Tuning a minibinder against a bacterial N-acetyltransferase

The target, an N-acetyltransferase from Gammaproteobacteria: MDRTEYLKWLIAESPSTTQQLMAWLQRAKRYNREMKEHRDGVQIEDNGIIVGLRQRTNLYDGDCLTIHVVELPEEIQNKGWFKSFLKLCCESNPWNDVVIEDVKNPHLLAFCQKHNFKVLADFFPDTYIVNSEEIMALDIPPLKRYEYYL

The starting design, a 64-residue minibinder: MTKEEALEIGKEVVAFYKKEKGKDAKVEFYSYDGDVAIYDSRTEKLTSTVDGDLDPEYPVVRAL

Backbone model:
Amino acid sequence: MDRTEYLKWLIAESPSTTQQLMAWLQRAKRYNREMKEHRDGVQIEDNGIIVGLRQRTNLYDGDCLTIHVVELPEEIQNKGWFKSFLKLCCESNPWNDVVIEDVKNPHLLAFCQKHNFKVLADFFPDTYIVNSEEIMALDIPPLKRYEYYL
Amino acid sequence: MTKEEALEIGKEVVAFYKKEKGKDAKVEFYSYDGDVAIYDSRTEKLTSTVDGDLDPEYPVVRAL
């Protein structure tokens, strides 16, 4: 899907967070196979949800699925949306590891610590790395549409 | 992406937005440094202080 078709798809179909994630991952996989330079990522927007994803991070010498922006509307915060999104990322991740940057939410921080996620680098103690299989082993509900969390 | 390419994408996308949603829109394009070039349907111009090429990945559409 070229850039114009992608933007038209967003406008016409108002795709869910899941649909936008899958579209990005298919494009990222295609670029890897074609050995093209790949700058990076996607900003997913869905009903006020804003998620920024990248194929890598500055602190990791290799490909990973990096979640570097998460902004949730107040009405769905702390209702399990992010944990379910993380599981979806891990289930779909072509690069094995997920990096979560700038973890400041206390519920998410507690989740990372409870499951012993590794701090990626000492200089950035708020950035965690985890292997996707570790997340997939946890009992986390599948991601639902926005309205479920209202 | 060149500015000429961004102009053509902007034109097509905002026309589609108007057809689909009945509203004017803008398309925001980012440089590799994070600066923004904007195609605005009301002015029909790409406005930018960016001298170089734009990042081809993820232009953003906003309603006006």

The site on the target combined a helical face, running from Arg3 and Thr4 through Leu7 and Lys8 to Ile11 and Ala12, with a loop and strand patch that included Arg39, Gly41, Val42, Gln43, Glu45 and Arg54. The binder met it mainly with its first helix and fourth strand. All structures and binding changes here came from computer prediction rather than measurement. Each candidate carried one edit to the incumbent, the best design up to that point.

The first candidate was E12K, in the binder's first helix, where Glu12 lay against the target's Thr4 and formed a salt bridge with its Lys8. With E12K in place, the target was predicted to be engaged far worse than by the incumbent. No reliable pose emerged. The edit set one lysine against another, so an attraction probably became a repulsion.

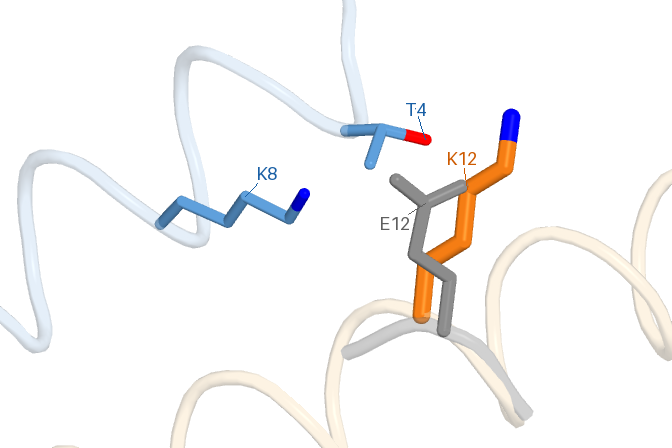
E12K beside the target's Thr4 and Lys8, with the old side chain in gray, the new one in orange and target residues in blue. Only one of the repeated predictions is pictured each time, with dashes for its possible hydrogen bonds; the description keeps to bonds found in a majority of the models.

I9L changed a residue in the same helix that only grazed the target's Arg3, Thr4 and Leu7. For this variant, the predicted affinity held steady. Leucine brushed the same three residues, as might be expected of a similar-sized hydrocarbon, and the starting design remained the incumbent.

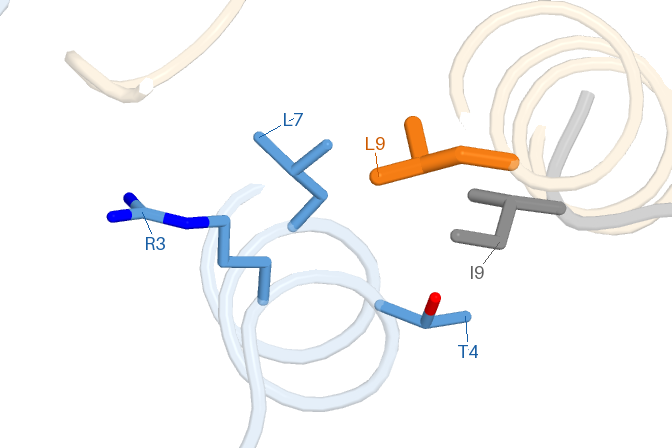
I9L with the target's Arg3, Thr4 and Leu7.

I9M replaced that same lightly touching isoleucine with a longer, more flexible side chain. The mutant was expected to bind about as avidly as the incumbent, which stayed. Met9 skimmed only the target's Arg3 and Thr4, while a backbone hydrogen bond to Arg3 passed from the binder's Pro56 to its Pro59, which also leaned on that arginine. These small rearrangements seemed to make little net difference.

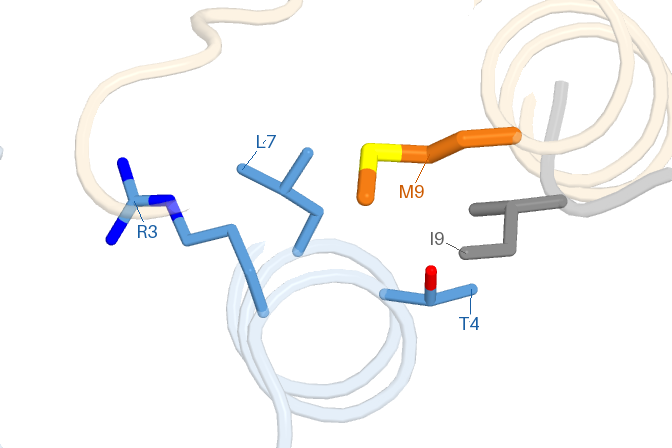
I9M with the target's Arg3, Thr4 and Leu7.

Y58R moved to the binder's fourth strand, where Tyr58 rested on the target's Val42. In the model, this variant bound about as tightly as the incumbent and was not kept. Arg58 gave up the Val42 contact but hydrogen-bonded through its backbone to the target's Gln43, possibly an even trade.

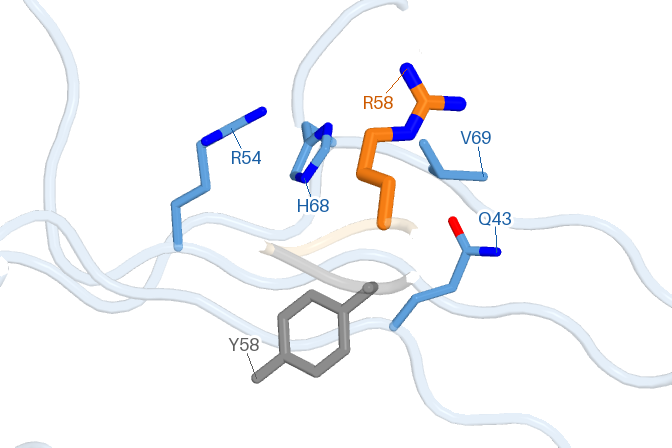
Y58R with the target's Gln43, Arg54, His68 and Val69.

K21P came late in the first helix, where Lys21 lay against the target's Ile11 and hydrogen-bonded to its backbone. Introducing it gave much looser predicted binding. The model could not place the binder with confidence. Proline lacks lysine's reach and its hydrogen-bonding tip, and it may also have distorted the end of the helix.

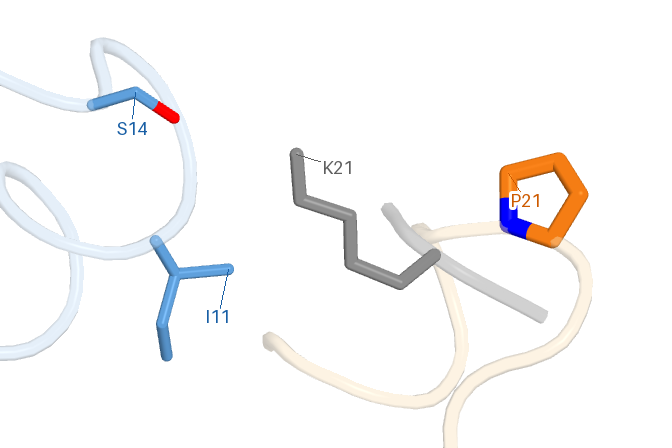
K21P with the target's Ile11 and Ser14.

F16M altered a helix residue whose ring covered the target's Lys8, Ile11 and Ala12. With methionine there, modelled engagement was far poorer than the incumbent's. No dependable complex resulted. Methionine is hydrophobic too, which suggested that this patch needed the breadth and rigidity of a ring.

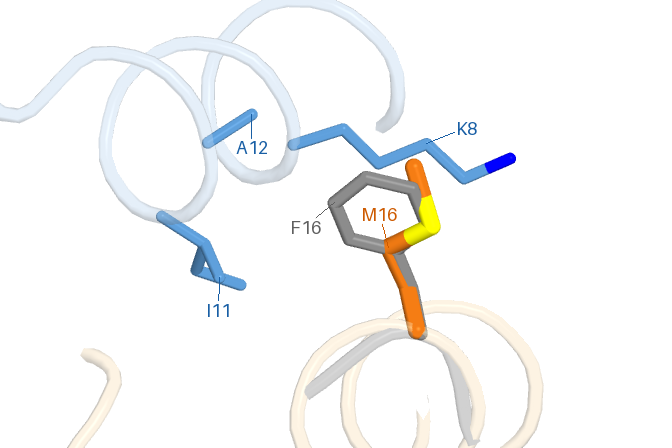
F16M with the target's Lys8, Ile11 and Ala12.

E12F returned to the glutamate that touched the target's Thr4 and paired with Lys8. The computed affinity declined sharply, and the binder's position became uncertain. A neutral side chain had fared badly just as a positive one had, so losing the acid was probably costly even without any charge repulsion.

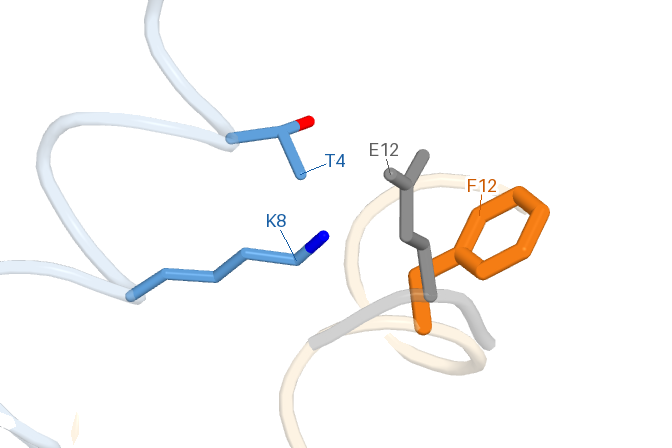
E12F with the target's Thr4 and Lys8.

Y32Q changed a binder loop, where Tyr32 leaned on the target's Arg39. The mutant was predicted to bind more avidly, and it became the incumbent. Gln32 left Arg39 and made only faint contact with the target's Arg54, while the binder's Met1 and Pro59 settled against the target's Arg3. Since glutamine itself touched so little, removing the bulky ring may have let the binder seat better.

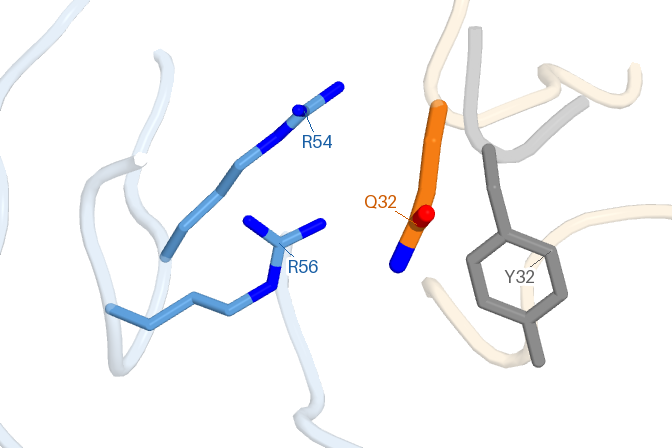
Y32Q with the target's Arg54 and Arg56.

E12W, made on the Y32Q design, put the largest side chain in place of the glutamate that met the target's Thr4 and Lys8. This variant bound far less tightly in the prediction. Trp12 reached Thr4, Leu7 and Lys8, but the salt bridge was gone and the binder shifted. Its Met1 came off the target's Arg3, its Val13 left Leu7, and its Glu57 lost a salt bridge to Arg54. Extra bulk apparently could not substitute for the charge pair.

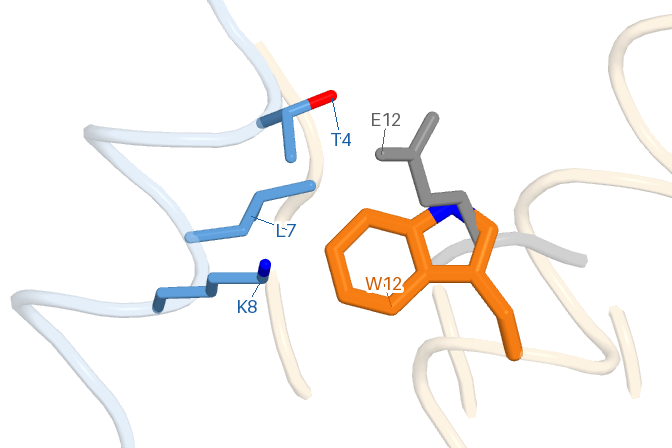
E12W with the target's Thr4, Leu7 and Lys8.

Y58D placed a short acid in the fourth strand. In the model used for this comparison, Tyr58 touched the target's Arg3, Tyr6, Arg27 and Val42, hydrogen-bonded to the backbone of the target's Met1, and paired backbone to backbone with Gly41. The edit brought much weaker predicted binding. The binder adopted another pose, in which Asp58 had no lasting contact. Arginine had been tolerated here in the starting design, so short reach or negative charge was a likelier cause than loss of the ring alone.

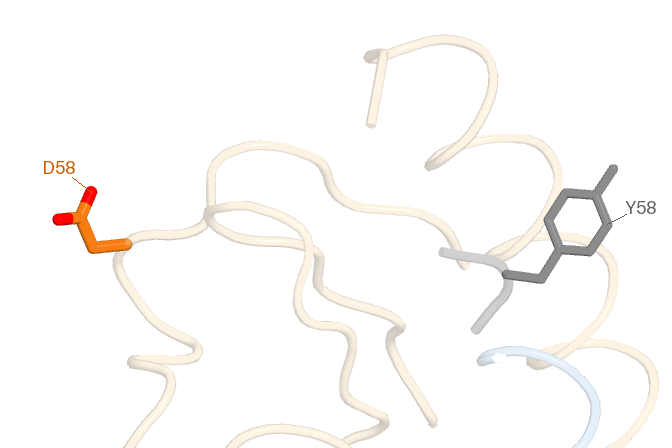
Y58D, with no target residue near enough to be drawn.

V13F enlarged a helix residue that sat against the target's Thr4 and Leu7. With phenylalanine in place, the target was engaged far worse in the model than by the incumbent. No trustworthy pose was found. The ring probably overfilled a snug space between the two helices.

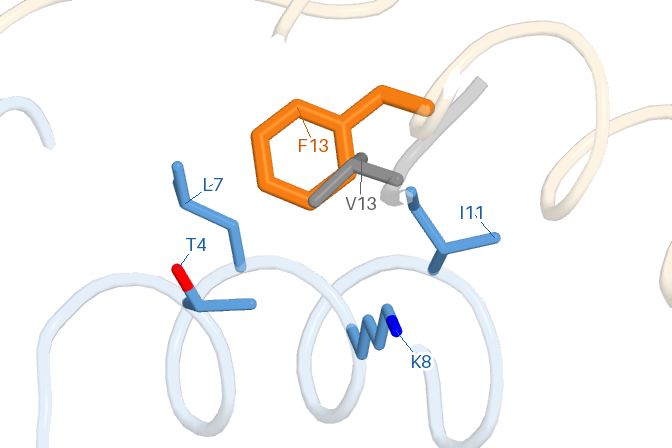
V13F with the target's Thr4, Leu7, Lys8 and Ile11.

P59V changed a fourth-strand proline that rested on the target's Arg3 and Leu7. The predicted affinity improved, and the design carrying both Y32Q and P59V became the incumbent. Val59 kept both partners. The binder's Glu57 gained a backbone-to-backbone hydrogen bond with the target's Gly41, although the binder's Met1 left Arg3. Valine suits strands far better than proline does, and a more regular strand plausibly lined up better with the target's backbone.

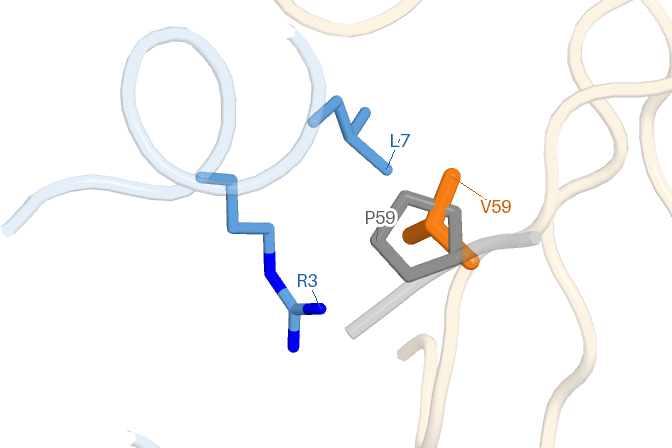
P59V with the target's Arg3 and Leu7.

Y58E tried a longer acid in place of the tyrosine, which now lay on the target's Val42 and Gln43. The mutant was expected to bind less avidly than the incumbent. Glu58 touched Gly41 and Val42 and hydrogen-bonded to the target's His68, while the binder's Gln32 moved from Arg54 to Arg56. Those contacts did not clearly explain the loss. Both acids had now done poorly where arginine had not, hinting that negative charge was unwelcome here.

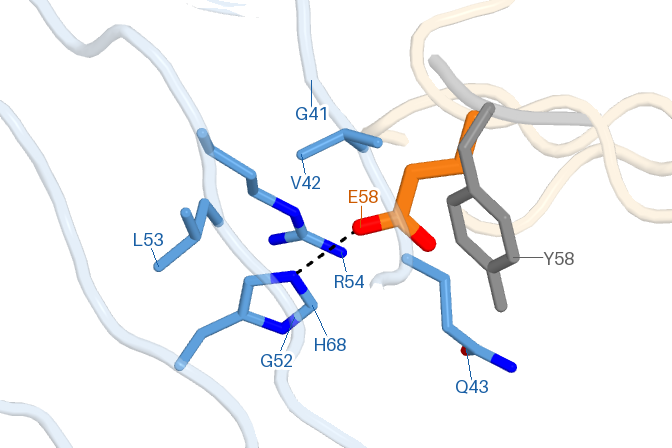
Y58E with the target's Gly41, Val42, Gln43, Arg54 and His68 among the residues drawn.

E57N altered the neighboring strand residue, which lay against the target's Arg54, formed a salt bridge with it and paired with the backbone of Gly41. This variant was computed to bind far less tightly. Asn57 touched Gly41 and hydrogen-bonded to the target's Arg3, but both original bonds disappeared. The binder's Gln32, Tyr58 and Val59 also lost their contacts with Arg54, Val42 and Arg3, respectively. Glu57 seemed to have held this whole edge of the interface in position.

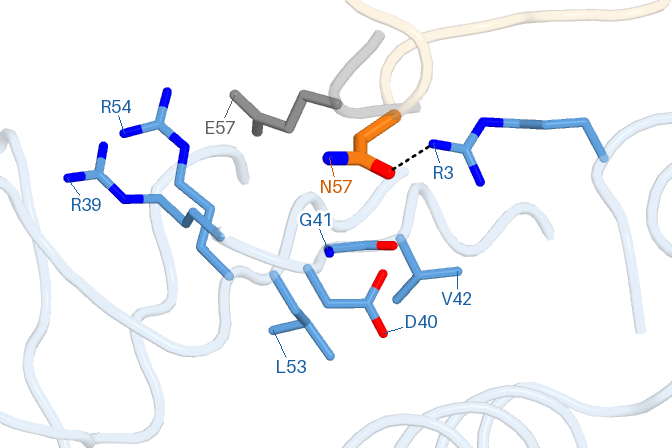
E57N with the target's Arg3, Gly41, Val42 and Arg54 among the residues drawn.

Q32P revisited the loop, where Gln32 rested against the target's Arg54. Introducing proline left predicted binding steady, and the incumbent stayed. Pro32 made no consistent contact with the target. That supported the idea that the earlier gain came from removing tyrosine, with little owed to glutamine itself.

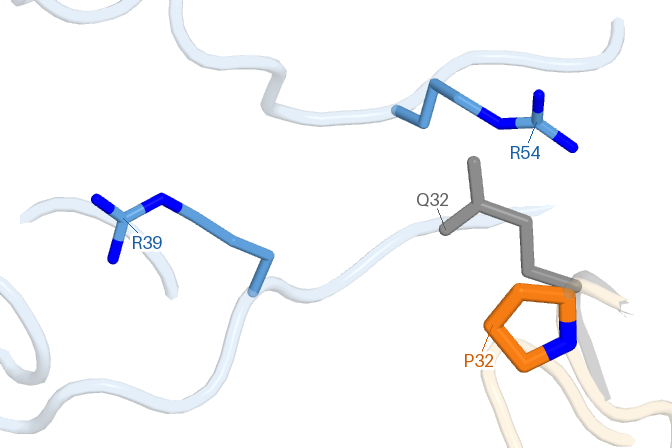
Q32P with the target's Arg39 and Arg54.

Q32E gave the same neighbor of Arg54 a negative charge. With this edit, the target was predicted to be engaged about as well as by the incumbent, so Gln32 was retained. Glu32 lay against the target's Arg56 and formed a salt bridge there. Charge pairs at an exposed edge compete with water, which may be why this one added nothing evident.

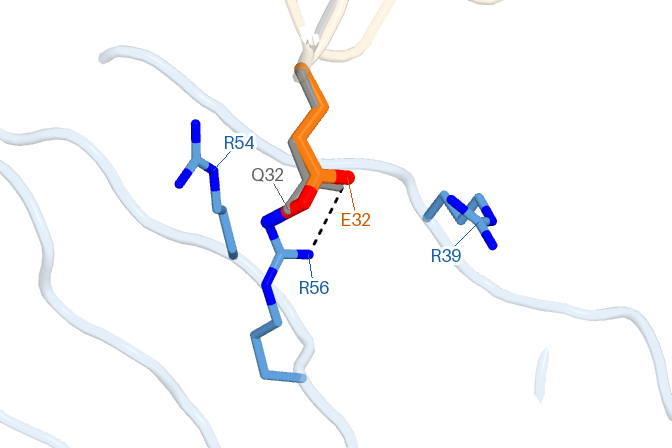
Q32E with the target's Arg39, Arg54 and Arg56.

I9F put a ring where the binder's Ile9 lightly brushed the target's Thr4 and Leu7. The modelled affinity fell steeply, and no convincing pose remained. Leucine and methionine had both been accommodated in the starting design, so the stiff, bulky ring probably crowded either the interface or the binder's own packing.

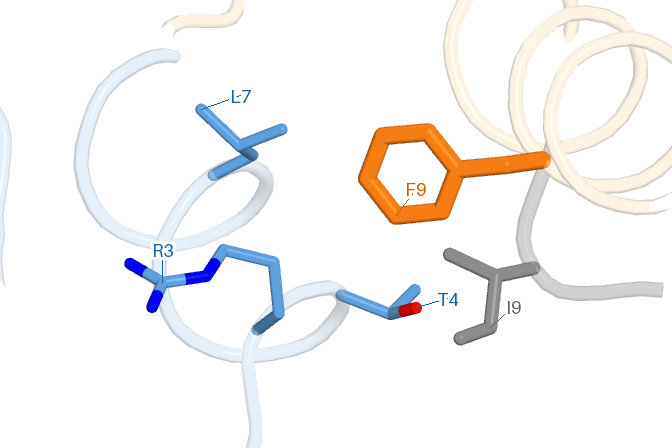
I9F with the target's Arg3, Thr4 and Leu7.

V59T added polarity to the valine that sat on the target's Arg3 and Leu7. The mutant was expected to bind much as the incumbent did, and valine stayed. Thr59 kept the Leu7 contact and hydrogen-bonded to Arg3, and the binder's Met1 returned to that arginine. Threonine shares valine's branched shape and liking for strands, which seemed to matter more than being fully hydrophobic.

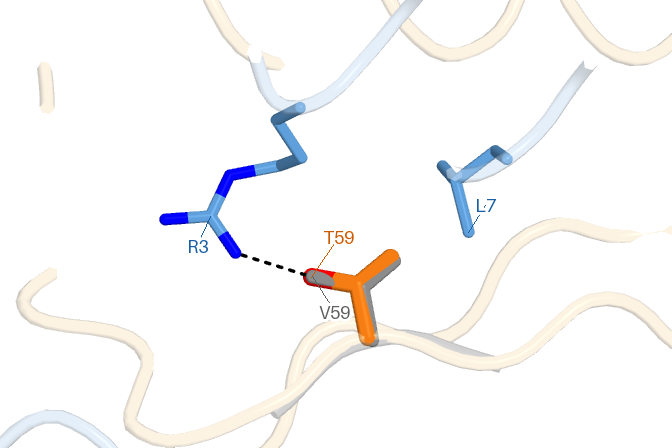
V59T with the target's Arg3 and Leu7.

E57F swapped in a ring for the glutamate that bonded to the target's Arg54 and the backbone of Gly41. In the prediction, this variant bound less tightly than the incumbent. Phe57 lay against both residues but made neither bond, and the binder's Gln32 lost touch with Arg54. Its continued contact with that arginine may explain why it suffered less than asparagine had.

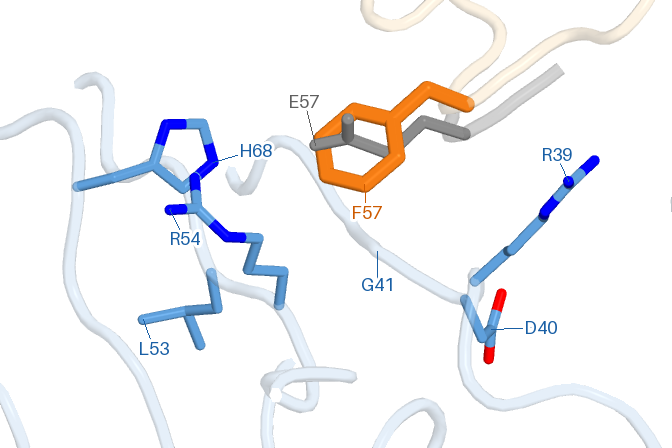
E57F with the target's Gly41, Arg54 and His68 among the residues drawn.

The best design overall carried Y32Q and P59V. It had a confidently modelled interface and was predicted to bind far better than the starting design.

Its sequence: MTKEEALEIGKEVVAFYKKEKGKDAKVEFYSQDGDVAIYDSRTEKLTSTVDGDLDPEYVVVRAL

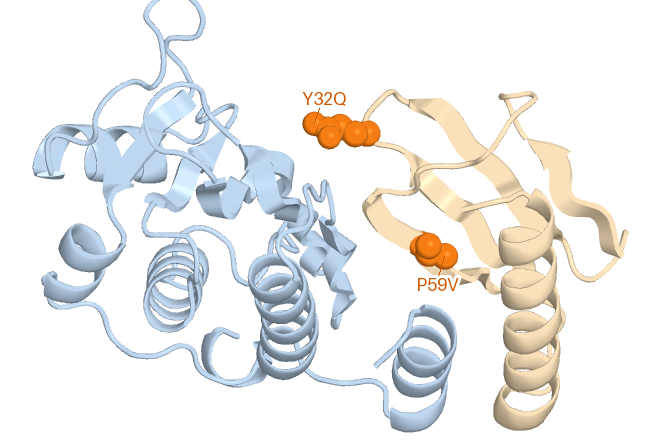
The final complex, with the target in pale blue, the binder in pale orange and the side chains that differ from the start as orange spheres.

Against this target, the predictions favored a close-fitting hydrophobic patch supported by two acids. The binder's Glu12 paired with the target's Lys8 and its Glu57 with Arg54, and every replacement tried for either lowered predicted binding. Between them, the models favored an aromatic ring at binder position 16 over the target's Lys8, Ile11 and Ala12, and a small valine at 13 against Leu7. The binder's Tyr17, Glu20, Lys21 and Val61 surrounded the target's Ile11, and its Arg62 paired with Glu45, though of these only Lys21 was tested.

Along the binder's strand, the predictions favored valine or threonine at 59 and accepted tyrosine or arginine at 58. Loop position 32 did about equally well with glutamine, glutamate or proline, and position 9 tolerated isoleucine, leucine or methionine. The choices they disfavored were phenylalanine at 9 or 13, methionine at 16, tyrosine at 32, an acid at 58, and proline at 21 or 59.